# A minibinder at the helices and strand edge of a HEPN domain

A tryptophan on a helix marks one side of this binding site, which also takes in a short strand and neighbouring helical surfaces. The target is a HEPN domain-containing protein from an unclassified Bradyrhizobium, and its partner is a 72-residue minibinder. All structures here are computed, so every effect on binding is a prediction rather than a measurement.

Target sequence: MGLLTDAKEMLAAAKQLHDSDVWKVQRPTYYLLGHSIEVALKSFLLANGTSQGTLKKKLGHNLGKAARRVIAAKSNSVSPIVQEYLAAIDLLSHYYQAKELEYRVTGVKTFPAKETLFAFLDAIIPKIEPVAYQALQKK

Starting binder: MMIRLRPSPERILEVVRRFTDRADDDVVRRQGVAFEIGPVVVAIKGNDVIIDLDPDDPEARRIAEEVVRLFQ

In silico complex, binder last:
Amino acid sequence: MGLLTDAKEMLAAAKQLHDSDVWKVQRPTYYLLGHSIEVALKSFLLANGTSQGTLKKKLGHNLGKAARRVIAAKSNSVSPIVQEYLAAIDLLSHYYQAKELEYRVTGVKTFPAKETLFAFLDAIIPKIEPVAYQALQKK
Amino acid sequence: MMIRLRPSPERILEVVRRFTDRADDDVVRRQGVAFEIGPVVVAIKGNDVIIDLDPDDPEARRIAEEVVRLFQ
Repeated sequence: MGLLTDAKEMLAAAKQLHDSDVWKVQRPTYYLLGHSIEVALKSFLLANGTSQGTLKKKLGHNLGKAARRVIAAKSNSVSPIVQEYLAAIDLLSHYYQAKELEYRVTGVKTFPAKETLFAFLDAIIPKIEPVAYQALQKK
Repeated sequence: MMIRLRPSPERILEVVRRFTDRADDDVVRRQGVAFEIGPVVVAIKGNDVIIDLDPDDPEARRIAEEVVRLFQ
């Protein structure tokens, strides 16, 4: 629940920045969306039995890896949404993992549309919430 | 500043292929992509292209003019 609350707060902040007329807020908006996705997916994985040590050591900030673990969990409500948005998550994951040298040399960086990431988070967070709540009740 | 274009779907895909090989046609049309080209951002979803720039930056203006030409 703590991670999921953080995901909701980061999503709300990203929406507020996106509504700004300030053209310079592109990078901060993508960082907030990346963090929202990271903690939302990790919240599901924790609730579904993945240890905190595995989240830190094997996933880190790799959104693509986290997404694939969620898909592999074969949740009827969560996994299909992650599969639908996997291509967008992979595009963001390249940037979010700070592979800056590759993109700076080319001079063009490719991101998913912010609206697609908003749609993903709006769809996935309500589906993760009951799973997280159920795990909390078993404690 | 936002410049809005509605080019043909074929032109959009042609331009996207010049910028990246990491986004396929279905991703571009259904989900959209954004390109950061120096100080200029080019957002594409469906048939809508938005070029976002600081109008007081001469380099951004030059890049935006070239991007507009690519879509014509």

The binder's second strand pairs with the target's strand: binder G32, A34 and E36 make backbone hydrogen bonds to target A113, F111 and K109, respectively. Each mutant is compared with the parent sequence, meaning the best design so far.

## The tryptophan flank and the second helix

The first change, D54->M, replaces a binder loop aspartate that rests against target W23. Predicted engagement is comparable to that of the parent sequence. Methionine finds no steady contact, and binder G32 loses its bond to target A113, apparently at little cost.

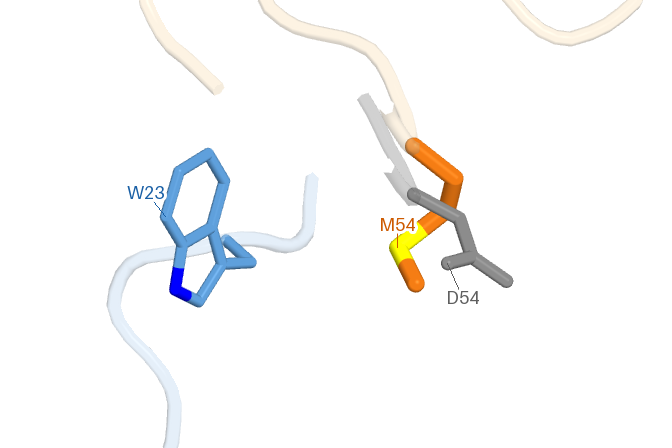
D54->M beside target W23, with the old side chain gray, the new one orange and the target blue. The close-ups each come from a single predicted structure, whose polar contacts are dashed; the text counts only contacts that most of the models share.

Q31->E alters a glutamine in the binder's second helix that hydrogen-bonds to the backbone of target E84 and contacts target T116. Modelled in complex, this mutant seems a weaker binder. It has no reliable placement, perhaps because target E84 repels the added negative charge.

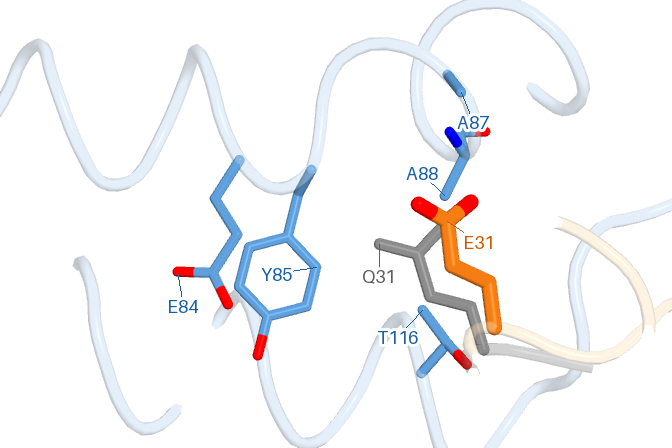
Q31->E with target E84, Y85, A87, A88 and T116.

L53->V shortens a fourth-strand leucine that only grazes target W23. Predicted affinity is about level with the parent sequence. Valine makes no lasting contact, while binder D52 settles against the tryptophan, possibly compensating.

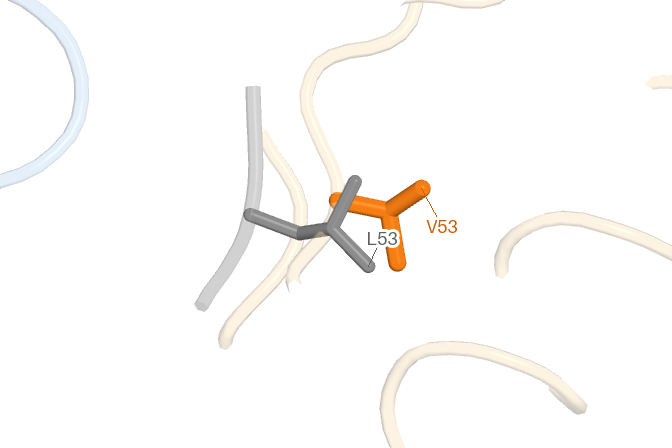
L53->V, with no target residue near enough to draw.

Q31->D puts a shorter, acidic side chain in place of the glutamine touching target E84 and T116. Here, computed binding gets worse. Again the complex cannot be placed with confidence, and two acids of different lengths faring alike suggests that charge is responsible.

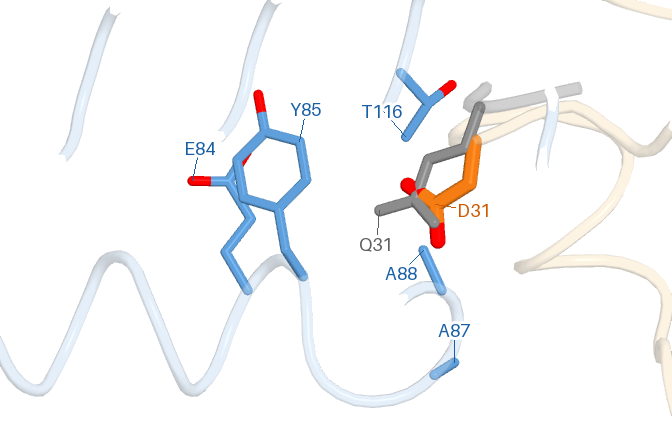
Q31->D with target E84, Y85, A87, A88 and T116.

## The sheet and its adjoining loops

F35->I replaces a second-strand ring lying against target V108 and T110. Predicted engagement improves, and this becomes the parent sequence. Isoleucine keeps only the T110 contact, but binder V27 now meets target A87 and binder V33 meets target T110. The smaller, strand-favoring side chain may let its neighbours sit closer.

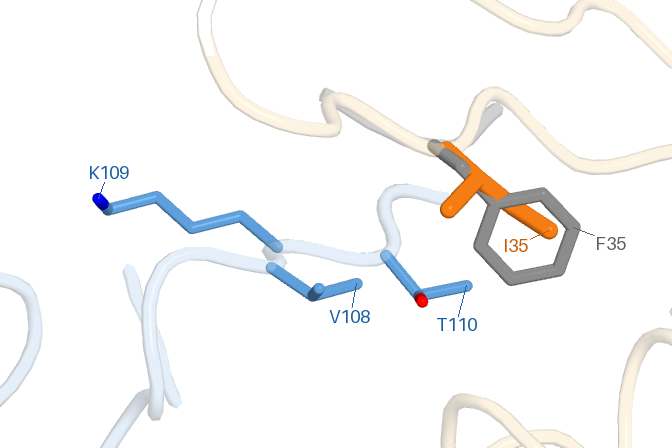
F35->I against target V108, K109 and T110.

A43->R lengthens a third-strand residue with no steady target contact. The modelled mutant appears to bind more strongly, so R43 is carried forward with I35. Arginine has no steady partner in this model either, leaving the gain unexplained.

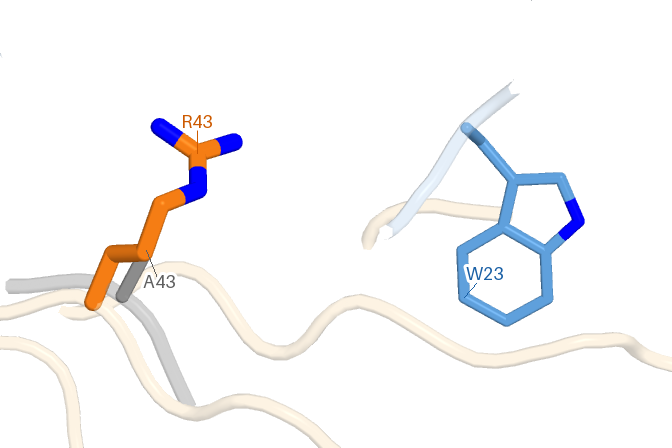
A43->R with target W23.

D54->Y puts an aromatic ring where the loop aspartate touches target W23. Expected affinity shows no real departure from the parent sequence. Tyrosine reaches both W23 and K24 of the target, so extra contact here seems to be worth little.

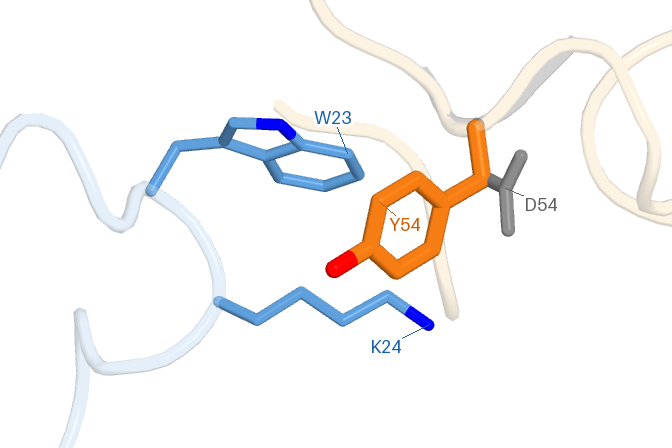
D54->Y beside target W23 and K24.

A34->V enlarges the alanine whose backbone pairs with target F111. With this change, predicted binding gets worse. The backbone bond survives, but binder D54 leaves target W23. A branched side chain may crowd the strand junction and shift the binder.

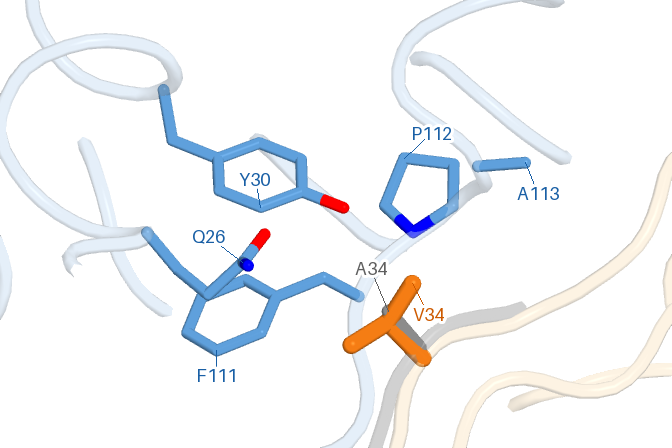
A34->V among target Q26, Y30, F111, P112 and A113.

I35->V trims the isoleucine resting on target T110. Computed engagement is comparable, and I35 stays. Valine holds the same contact, suggesting that either beta-branched side chain suits this position.

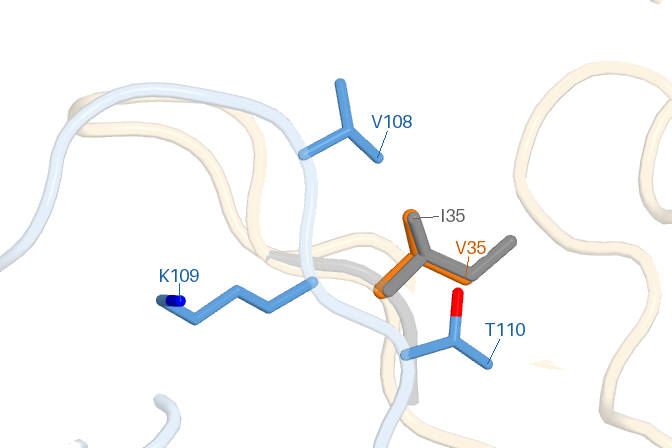
I35->V against target V108, K109 and T110.

V33->I adds a carbon to the other second-strand residue touching target T110. In the model, the mutant seems no different as a binder. Isoleucine keeps that contact and adds none, so there appears to be spare room but no reward for using it.

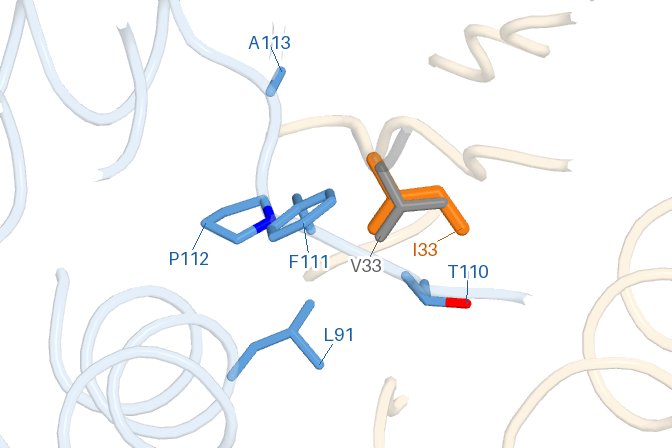
V33->I with target L91 and T110 through A113.

V33->R exchanges the same valine on target T110 for a long, charged residue. Predicted affinity falls far below that of the parent sequence. Arginine lies against target L91 instead, binder G32 loses its bond to target A113, and binder I35 leaves target T110. Forcing a bulky charge into largely nonpolar surroundings probably pries at the paired strands.

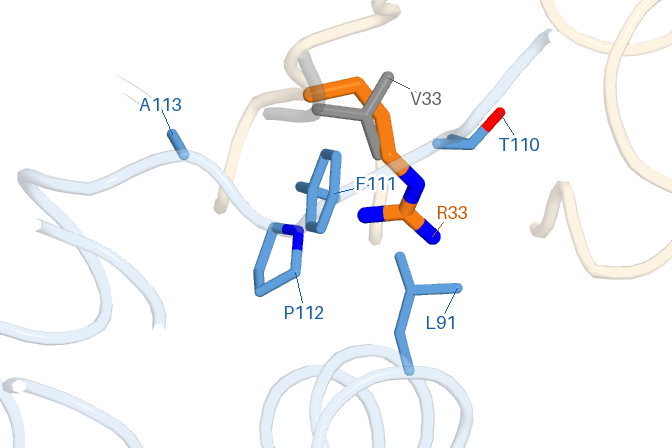
V33->R with target L91 and T110 through A113.

D54->F swaps the aspartate on target W23 for a wholly nonpolar ring. Binding is predicted to stay where it was. Like tyrosine, phenylalanine touches target W23 and K24, so the hydroxyl appears immaterial.

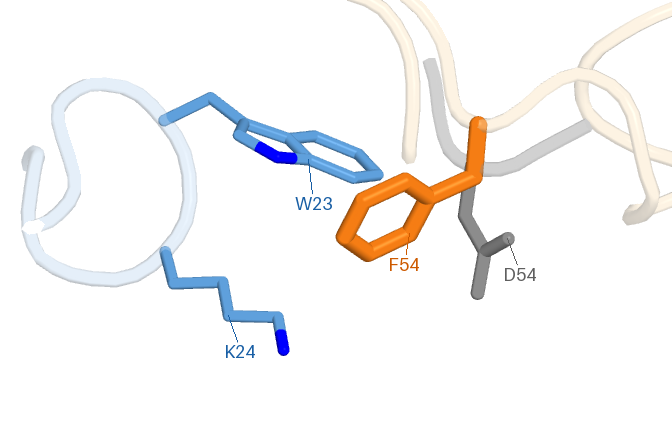
D54->F beside target W23 and K24.

## Polar contacts around the rim

R22->K changes a binder loop arginine that, in the parent sequence, both leans on and hydrogen-bonds to target H94. Predicted engagement is reduced. Lysine still touches the histidine but loses the bond. Since the charge is conserved, the reach and bonding geometry of arginine's guanidinium group probably matter.

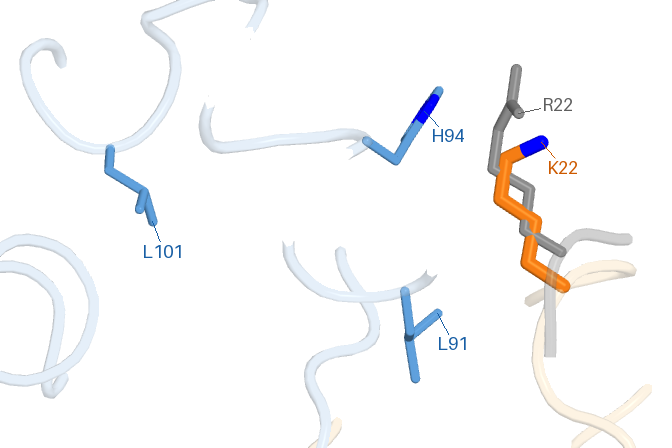
R22->K with target L91, H94 and L101.

Q31->K brings a positive charge to the glutamine position contacting target E84 and T116. The modelled mutant seems to bind about as well as the parent sequence, which keeps Q31. Lysine trades the bond to the target E84 backbone for a salt bridge to its side chain, retains target T116 and touches target Y85. This tolerance fits the idea that the acids suffer from repulsion.

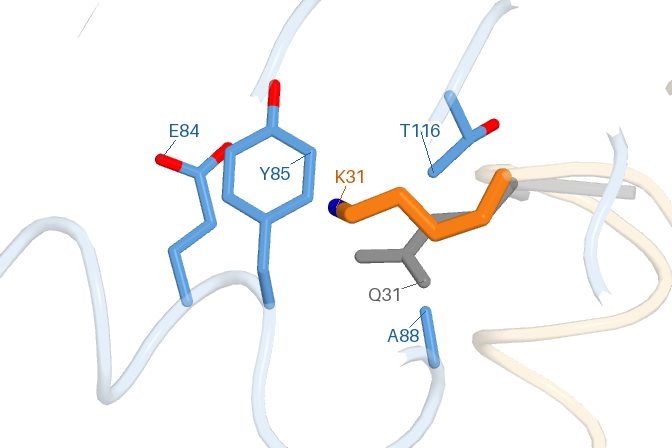
Q31->K with target E84, Y85, A88 and T116.

D54->E extends the acid on target W23 by one methylene. Computed affinity is essentially unchanged. Glutamate keeps the tryptophan contact and forms a salt bridge with target K24, which may add little because water competes for both charges.

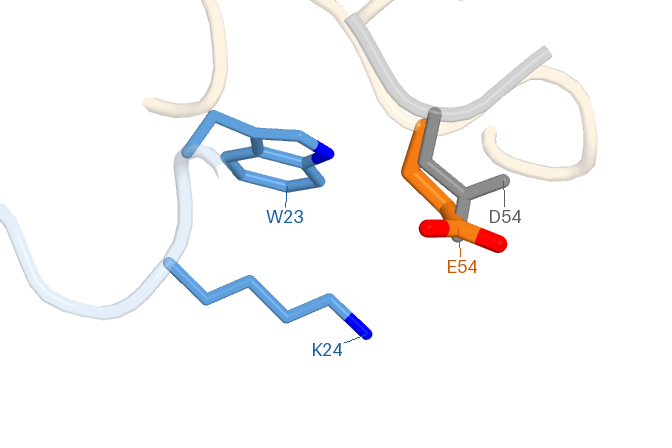
D54->E beside target W23 and K24.

D52->K reverses the charge of a fourth-strand residue that just brushes target W23. This time, predicted binding gets worse. Lysine has no steady contact, although binder R43 gains a salt bridge to target E115. Repulsion from nearby target K24 is possible, but the contacts do not settle the cause.

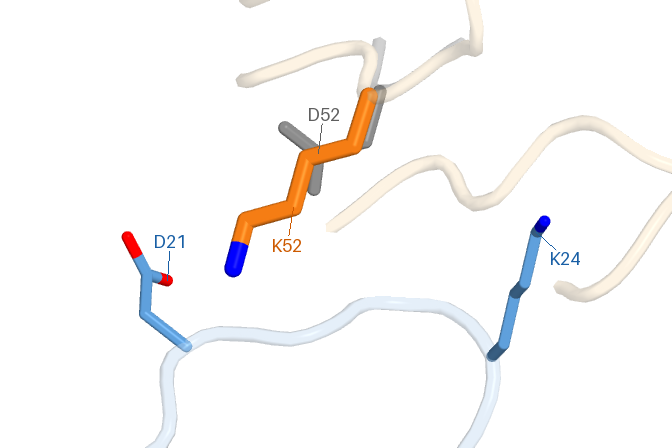
D52->K with target D21 and K24.

## The helical face and the tryptophan flank

V27->F enlarges a second-helix valine that touches only target A87. Predicted engagement improves greatly, and F27 joins the parent sequence. The ring spans target A87, A88, L91 and P112, probably filling a nonpolar hollow left by the small alanines. Elsewhere, binder T20 gains a hydrogen bond to target T110, and binder E36 touches and bonds to target Q26, while binder I35 leaves T110. The whole interface seems to reseat.

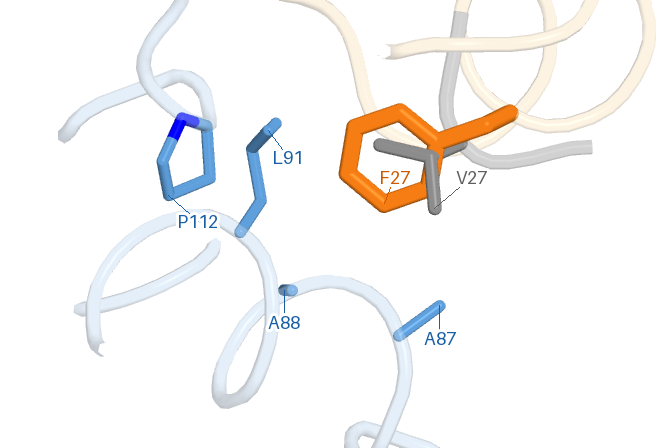
V27->F against target A87, A88, L91 and P112.

F27->H substitutes a smaller, polar ring for the one covering that patch. Modelled with the target, the mutant looks a weaker binder. Histidine retains target A87 and A88 but loses L91 and P112, and the newly gained contacts of binder T20 and E36 disappear. A ring alone seems insufficient without phenylalanine's size and hydrophobicity.

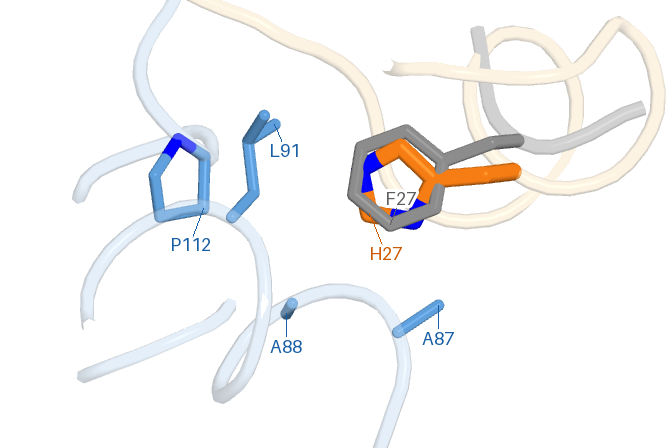
F27->H against target A87, A88, L91 and P112.

D54->V places a beta-branched residue at the loop position resting on target W23. Expected affinity declines from that of the parent sequence. Valine scarcely reaches the tryptophan, and the same contacts of binder T20 and E36 are lost. Methionine also gives up W23 without a predicted penalty, so branching near the loop backbone may be the trouble, though the parent sequences differ too.

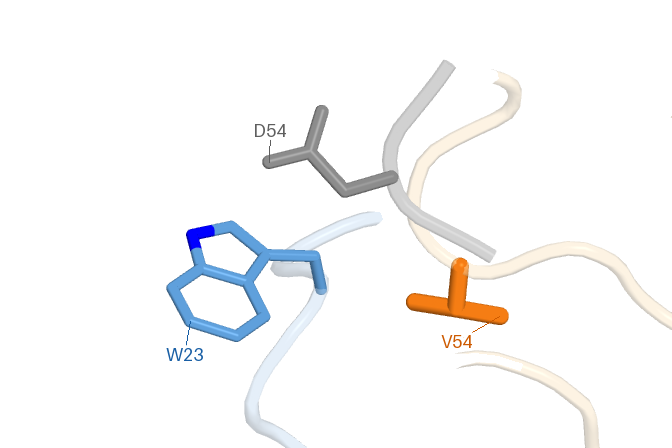
D54->V beside target W23.

## The interface as a whole

The best design combines F35->I, A43->R and V27->F, and is predicted to bind far better than the start.

Final binder: MMIRLRPSPERILEVVRRFTDRADDDFVRRQGVAIEIGPVVVRIKGNDVIIDLDPDDPEARRIAEEVVRLFQ

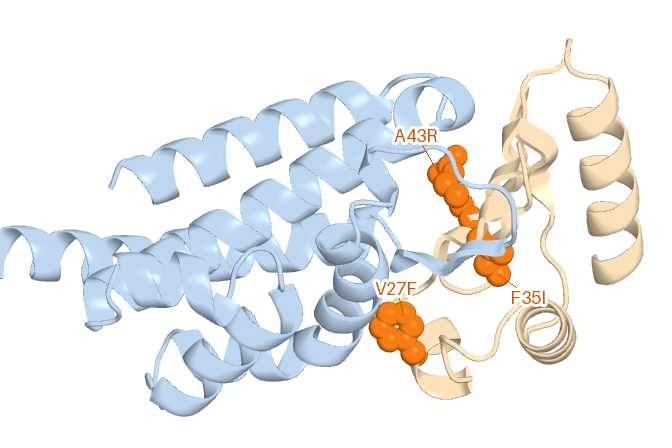
The final complex, with the target pale blue, the binder pale orange and the changed side chains as orange spheres.

The predictions favor a binder that pairs its backbone with target K109, F111 and A113 and lays a large hydrophobic ring, F27, across target A87, A88, L91 and P112. Along the binder's pairing strand, they prefer compact side chains: valine or isoleucine at 33 and 35, and alanine at 34. Binder F19 on target V108, T20 on target T110, and E36 on target Q26 and R27 also belong to the modelled interface, though none is varied here.

At the binder's rim, the predictions favor arginine at 22 for target H94, glutamine or lysine at 31, and aspartate over lysine at 52. They also prefer arginine at 43, which touches target V22 in the final model, although the reason is uncertain. Position 54 accepts varied side chains beside the tryptophan with no predicted gain. The models count against an acid at 31, arginine at 33, histidine at 27, lysine at 22, and valine at 34 or 54.